The target is a HAD-IA family hydrolase: MAEARRWCAQAVLFDLDGVLVDSMPVIVRLLTRWADLHGLDRAVTLSSAHGRREADLVAQLAPWADVAEEVARMQKWQATEFDGCVPCPGAQRLLTALGDCRWAVVTSGSRSVALGRLRAAGLPVPATLVSADDVVHGKPHPEPYLKAAAALGVLPTECVVVEDAPSGVASGLGAGMRVIAVAPGPEELRGAHAQVASLADIDGFRDAEREIRLTLGGARDSTASHLQPEG

The starting binder is a nanobody (VHH): QVQLQESGGGLVQAGGSLRLSCTTSGFTFDNYEDSWFRQAPGEEREFVGAIDGVDDSTDYADSVKGRFTISRDNAKNTFYLQMNSLKTEDTAVYYCARFTEMFFFSDSAVWGQGTQVTVSS

Computed backbone of the complex, before any changes:
Amino acid sequence: MAEARRWCAQAVLFDLDGVLVDSMPVIVRLLTRWADLHGLDRAVTLSSAHGRREADLVAQLAPWADVAEEVARMQKWQATEFDGCVPCPGAQRLLTALGDCRWAVVTSGSRSVALGRLRAAGLPVPATLVSADDVVHGKPHPEPYLKAAAALGVLPTECVVVEDAPSGVASGLGAGMRVIAVAPGPEELRGAHAQVASLADIDGFRDAEREIRLTLGGARDSTASHLQPEG
Amino acid sequence: QVQLQESGGGLVQAGGSLRLSCTTSGFTFDNYEDSWFRQAPGEEREFVGAIDGVDDSTDYADSVKGRFTISRDNAKNTFYLQMNSLKTEDTAVYYCARFTEMFFFSDSAVWGQGTQVTVSS
Repeated sequence: MAEARRWCAQAVLFDLDGVLVDSMPVIVRLLTRWADLHGLDRAVTLSSAHGRREADLVAQLAPWADVAEEVARMQKWQATEFDGCVPCPGAQRLLTALGDCRWAVVTSGSRSVALGRLRAAGLPVPATLVSADDVVHGKPHPEPYLKAAAALGVLPTECVVVEDAPSGVASGLGAGMRVIAVAPGPEELRGAHAQVASLADIDGFRDAEREIRLTLGGARDSTASHLQPEG
Repeated sequence: QVQLQESGGGLVQAGGSLRLSCTTSGFTFDNYEDSWFRQAPGEEREFVGAIDGVDDSTDYADSVKGRFTISRDNAKNTFYLQMNSLKTEDTAVYYCARFTEMFFFSDSAVWGQGTQVTVSS
């Protein structure tokens, strides 16, 4: 049996995509539309998008097209289409359990995209949302998480970051915060203080002083505080 | 798969200079963001600076801005951290990293193994 881990915090700072909201159905729909637009095989397009930037995908699969125009087209779709976004497992339950405790969303996306995705997933909109529009330097720079902590009026050492991406983990660590990684697969996110498969593995509640208590079920301790082999 | 290796660390007196190198091998696209981080004993990993793989724009932590410079030499598959006006608080293990945004709202990171920089007073 994995040992339960108990954490105390004055605030929880959540990444959006892959932590609270699953946007994959939207992305699959939009990429399929782009494939159709260019007469490309859908399955090949989807498999080729794995691990690539939009510009590289366009250059490889549609060499006849203007890369900047196609990237702008896909980004415009992503900015306006949210149907199919769903909450990640455990997200609604955890946010409900936190109630009026301090929590925020910190995203590398724009404010309008973040709000659209939260609403489409049926998740509560936080009072504090730090988006690309609010920062000079994005993840892995610590600014986004520091800005969220400042907006909530809490010290960085009293925050817990919940992240699913290496740049976000690095951002939270650089901000002096403890980081819980959310990763359903076997890979470990380097530097995170703990890792869970989903938010369903996090039980949270507040006490009378609005201190947040988190219990991590099935968590693995990411004790490799220095570098680990990259996969 | 991309691999990163730092070199050039060592002992230097406060006020001195040191240049770190990060040699990359494997995938050669210039669409990555290359970064330097550092970690002192008992502390969390701290962002130092980054250079964009496309337009070479740079970004620095406030604590090093004006003293540290990042540059890249694609012919040598190497990027650099030039550290000037070093202070004792710059003592740390320095790591280079490459971050790649993945199309599906995540990224990947590859890290070097670290090189020690020690600044004596």

The site includes a hydrophobic helical patch at target Ile27 and Leu31, a loop from His50 to Arg53, and two stretches around Pro140 and Pro166. The nanobody meets it mainly through its CDR3 loop, with help from CDR1, CDR2 and the framework. Numbering is sequential along each chain, with no antibody scheme.

All structures and outcomes here come from computation, not from measurements of binding. Each candidate is made from, and compared with, the best design so far, called the parent sequence.

## Candidate 1: Ser106Arg/Ala109Ile

Ser106Arg/Ala109Ile underperforms in silico and is dropped. In the parent sequence, Ser106 grazes target Ala165 and Ala109 rests against target Pro166. With both CDR3 residues enlarged, the binder cannot be placed reliably. Crowding is plausible, but either swap could be responsible.

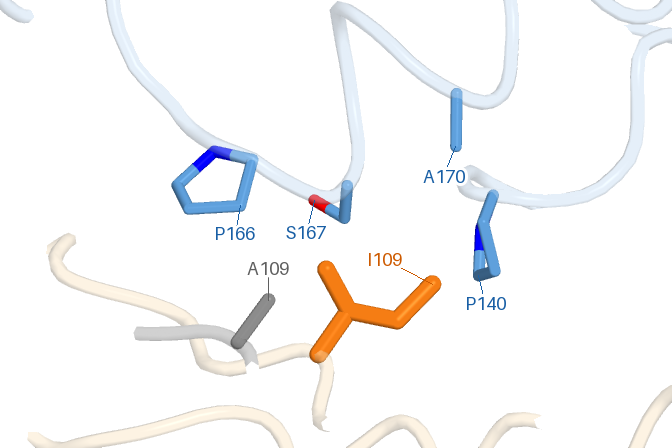
Ala109Ile near target Pro166 and Ser167, with the old side chain gray, the new one orange and target residues blue. The close-ups each come from a single predicted structure, whose polar contacts are dashed; a bond that most other predictions lack is treated as absent in the text.

## Candidate 2: Val54Ile/Ser106Lys

Val54Ile/Ser106Lys leaves predicted binding about the same, so the parent sequence stays. Position 54 in CDR2 makes no lasting contact either way. Lys106 forms a salt bridge with target Asp164, while binder Phe104 trades target Ala49 for Met74 and Gln78. Together, these changes bring no net gain.

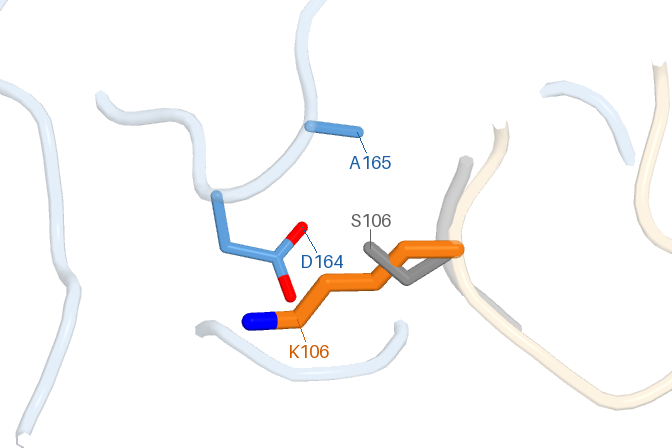
Ser106Lys beside target Asp164 and Ala165.

## Candidate 3: Phe105Trp

Phe105Trp roughly ties with the parent sequence and is not kept. This CDR3 phenylalanine touches only target Arg117, whereas the larger tryptophan also reaches Asp17, Ser23, Ile27 and Gln78. Covering more surface does not automatically improve a design.

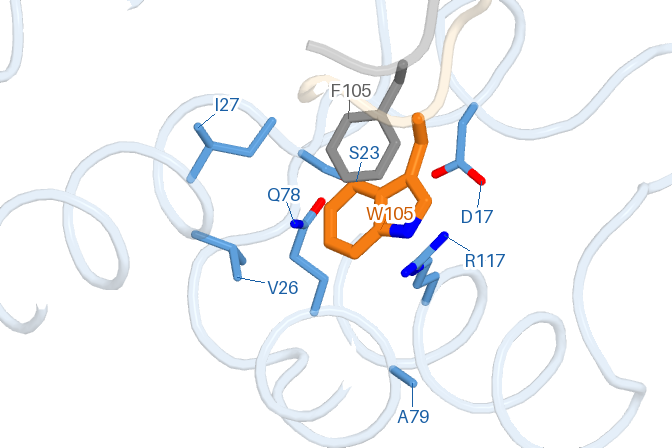
Phe105Trp among target Asp17, Ser23, Ile27, Gln78 and Arg117.

## Candidate 4: Phe103Val

Phe103Val is predicted to weaken binding and is set aside. In CDR3, Phe103 nestles against target Leu31, Ala49, Glu54 and Met74, and shares a backbone hydrogen bond with Arg52. The valine version has no dependable pose, perhaps because its side chain is too short to anchor the loop.

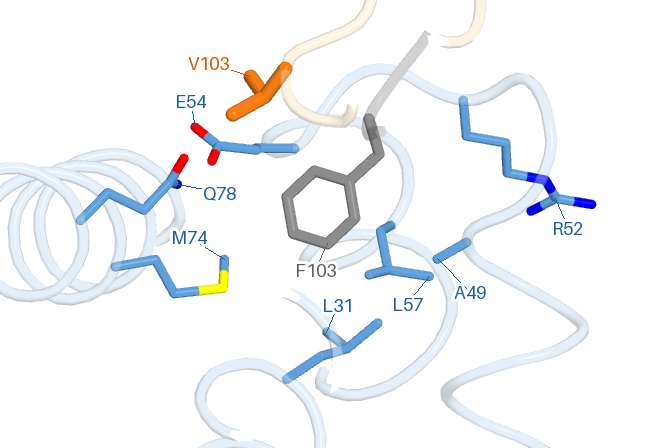
Phe103Val laid onto the earlier pose, near target Leu31, Ala49, Arg52 and Glu54.

## Candidate 5: Phe105Glu/Ser106Lys

Phe105Glu/Ser106Lys outperforms in silico and becomes the parent sequence. Where Phe105 leaned on target Arg117, Glu105 hydrogen-bonds to target His50 and the backbone of Gly51. Lys106 again pairs with target Asp164. Nearby, binder Phe103 gains target Ile27, and binder Phe104 gains target Leu46 and His50.

Lys106 brought no gain alongside Ile54, which suggests that the glutamate, or the two charged residues together, makes the difference. A carboxylate can accept hydrogen bonds from the target loop in a way that a phenyl ring cannot.

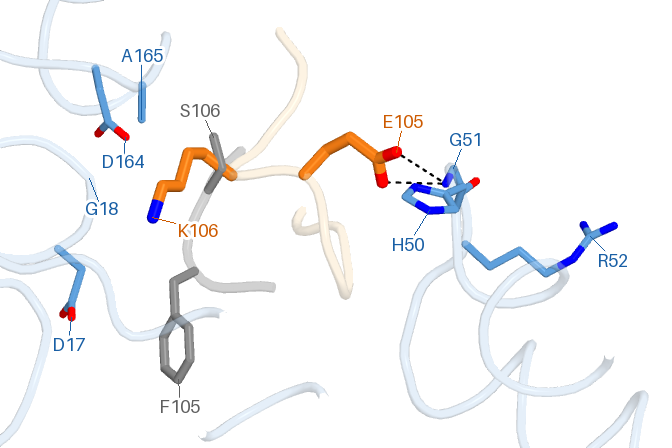
Phe105Glu/Ser106Lys near target His50, Gly51 and Asp164, with the old binder laid onto the new pose.

## Candidate 6: Glu33Phe/Glu105Ser

Glu33Phe/Glu105Ser is predicted to weaken binding sharply, and neither swap is kept. Glu33 in CDR1 only brushes target Pro140, while Glu105 holds target His50 and Gly51. Serine may be too short for those hydrogen bonds, or the new ring may not fit. With no reliable pose, the cause stays open.

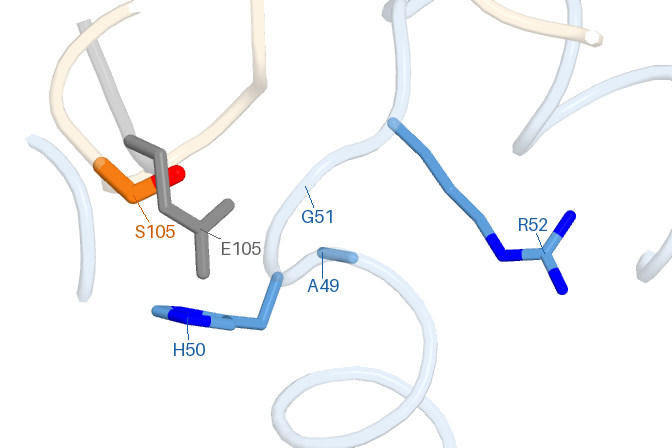
Glu105Ser beside target Ala49, His50, Gly51 and Arg52.

## Candidate 7: Asp107Glu

Asp107Glu makes little difference in silico, so the parent sequence stands. Either acid at this CDR3 position hydrogen-bonds to the side chain and backbone of target Ser167, and the longer glutamate also lies against Ala165 and Pro166. Other contacts come and go, with binder Phe99 losing target Ala170 and binder Phe103 losing target Ile27.

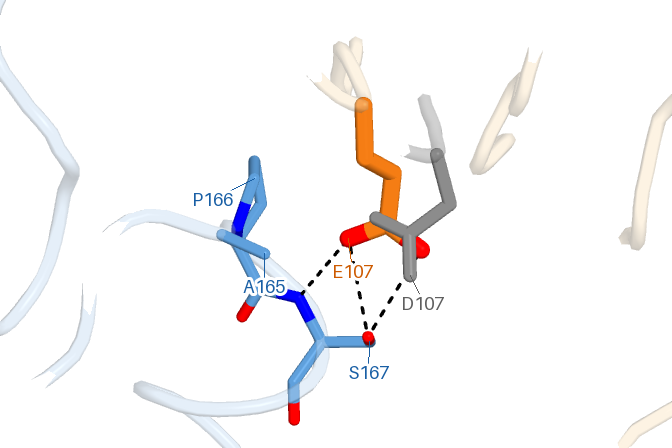
Asp107Glu beside target Ala165, Pro166 and Ser167.

## Candidate 8: Met102Ile/Ser108Tyr

Met102Ile/Ser108Tyr underperforms by a wide margin in silico and is discarded. In the parent's CDR3, flexible Met102 lies along target Gly51 and Arg52, and small Ser108 skims target Pro166. The candidate yields no trustworthy pose. Branching at 102 or bulk at 108 might distort the loop.

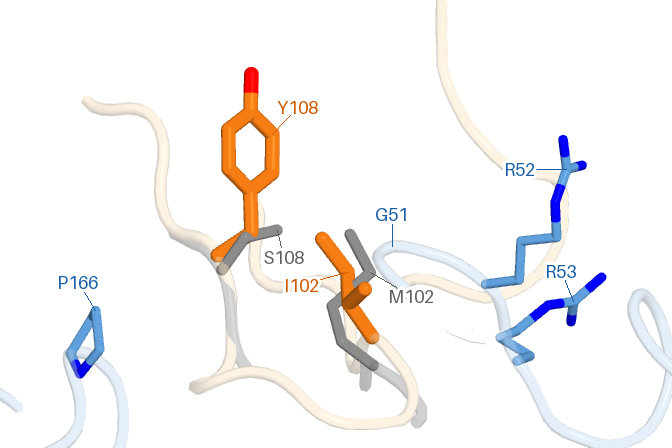
Met102Ile/Ser108Tyr with target Gly51, Arg52, Arg53 and Pro166.

## Candidate 9: Phe103Ile

With Phe103Ile, predicted binding is essentially unchanged, and the swap is not adopted. Isoleucine gives up target Ile27 and Leu31 but settles against Arg52, Arg53 and Leu57, keeping Ala49, Glu54 and the backbone hydrogen bond. An aromatic ring seems unnecessary here, and one carbon more than valine may provide enough reach.

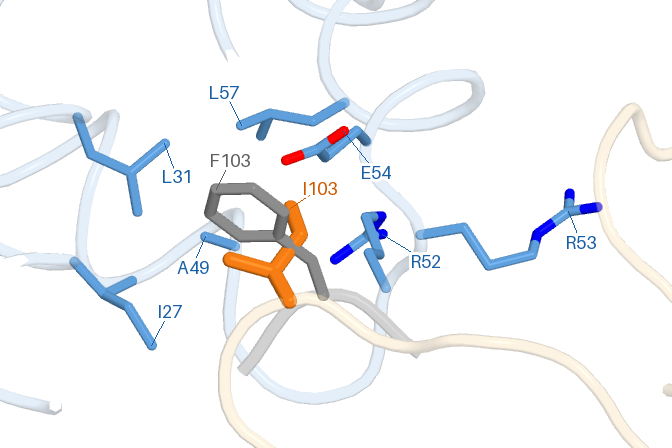
Phe103Ile among target Ile27, Leu31, Ala49, Arg52 and Leu57.

## Candidate 10: Asp59Ala/Phe103Ile

Asp59Ala/Phe103Ile is predicted to strengthen binding, and both swaps carry forward. Ile103 sits as it did in candidate 9. In CDR2, Ala59 still touches target His137 but lacks the aspartate's hydrogen bond to His141. Binder Glu105 also loses its hydrogen bond to target His50.

Because Phe103Ile alone was neutral, the gain points to Asp59Ala, at least in this pairing. The contacts do not explain it, though alanine may avoid the cost of stripping water from a charged group.

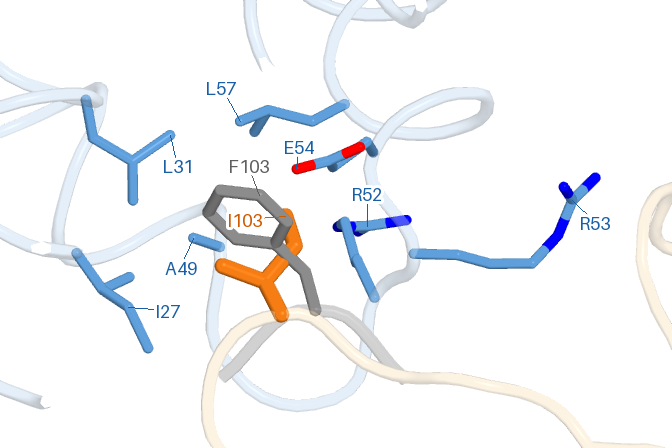
Phe103Ile with target Ala49, Arg52, Arg53, Glu54 and Leu57.

## Candidate 11: Ser35Arg/Thr100Val

In silico, Ser35Arg/Thr100Val underperforms badly, leaving the parent sequence in place. Ser35 in CDR1 hardly reaches target Pro140, and Thr100 in CDR3 rests on target Arg53. After the swaps, the binder's placement is uncertain. Arginine may be too large for its spot, but the loss of threonine's hydroxyl could also matter.

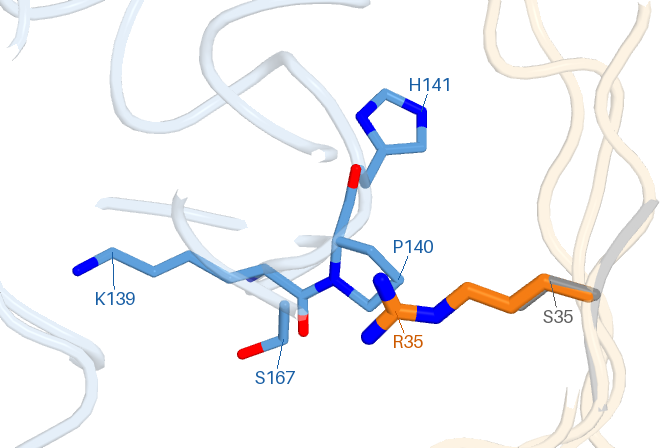
Ser35Arg laid onto the earlier pose, near target Lys139, Pro140, His141 and Ser167.

## Candidate 12: Glu105His

The Glu105His swap is predicted to weaken binding, so glutamate stays. Histidine leaves target His50 and Gly51 for Ile27. Next door, binder Lys106 loses a salt bridge to target Asp15 and a hydrogen bond to the Asp17 backbone, and binder Phe104 loses target Leu46. Glutamate may therefore help position its neighbours.

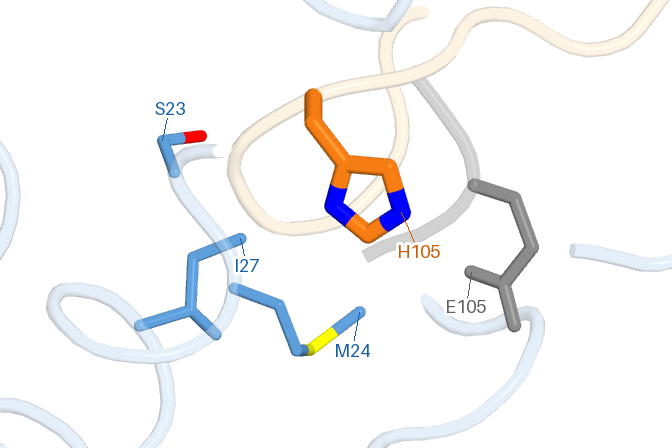
Glu105His near target Ser23, Met24 and Ile27, with the old binder laid onto the new pose.

## Candidate 13: Asp107Glu

Asp107Glu, now alongside Ala59 and Ile103, outperforms the parent sequence in silico and is kept. As before, glutamate preserves the hydrogen bonds to target Ser167 and lies along Ala165 and Pro166. Binder Tyr32 and Phe47 gain target Arg53 and Pro140 respectively, while binder Phe99 loses target Ala170.

Glu107's own contacts match those in candidate 7, so they cannot explain the different outcome. The swap's value appears to depend on the rest of the binder.

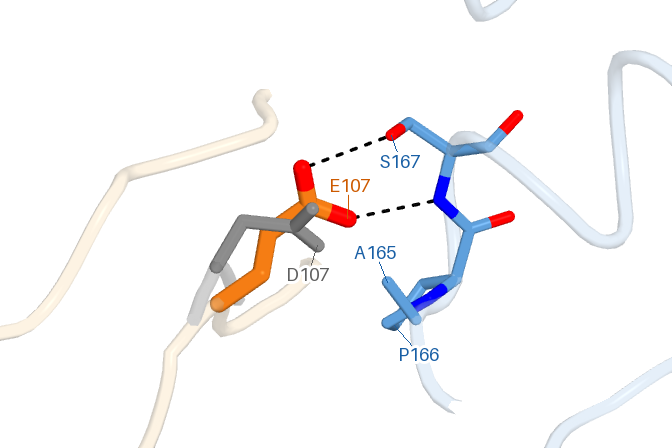
Asp107Glu against target Ala165, Pro166 and Ser167.

## Candidate 14: Phe29Asp/Ala59Asp

Phe29Asp/Ala59Asp underperforms in silico and is dropped. Phe29 in CDR1 lightly touches target Arg53 and Asp56, and its replacement puts a negative charge near Asp56. Binder Asp59 adds a hydrogen bond to target His137, while binder Tyr32 loses target Arg53. Charge repulsion and the return of aspartate at 59 could both contribute.

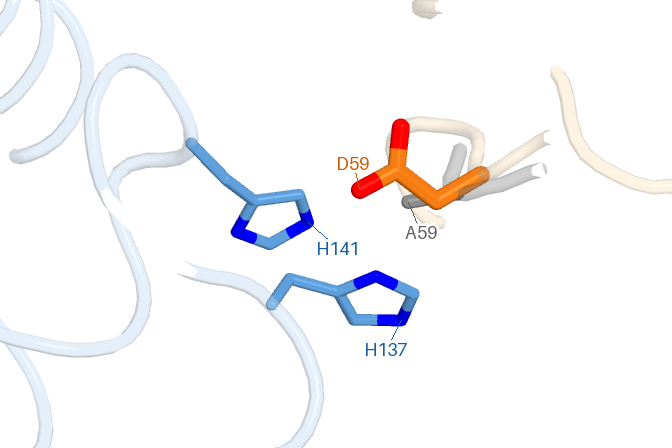
Ala59Asp beside target His137 and His141.

## The resulting design

Candidate 13 is the best overall: QVQLQESGGGLVQAGGSLRLSCTTSGFTFDNYEDSWFRQAPGEEREFVGAIDGVDDSTAYADSVKGRFTISRDNAKNTFYLQMNSLKTEDTAVYYCARFTEMIFEKESAVWGQGTQVTVSS

It carries Asp59Ala/Phe103Ile/Phe105Glu/Ser106Lys/Asp107Glu and far outperforms the starting nanobody in silico, with a confidently predicted interface.

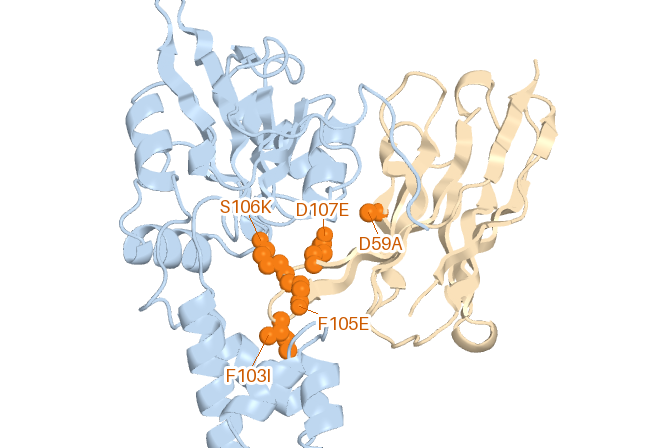
The whole final complex, with the target pale blue, the binder pale orange and side chains that differ from the start as orange spheres.

## What this target wants

The predictions favor a CDR3 with a hydrophobic stretch followed by a charged one. Binder Met102 lies along target Gly51 and Arg52. Position 103 needs a hydrophobic side chain larger than valine, such as isoleucine or phenylalanine, and Phe104 covers the patch around target Ile27 and Leu31.

Next, the predictions favor glutamate at 105 for target His50 and Gly51, paired with lysine at 106 for target Asp15 and Asp164. Glutamate at 107 suits target Ser167, with an advantage seen once Ala59 and Ile103 are present. Binder Phe37, Phe47 and Phe99 supply aromatic packing around target Pro140, and a small, neutral alanine at 59 is preferred beside target His137.

The predictions argue against valine at 103 and histidine at 105. Less certainly, since the swaps came in pairs, they also discourage an acid near target Asp56 and bulky replacements for the binder's small residues at 35, 108 and 109.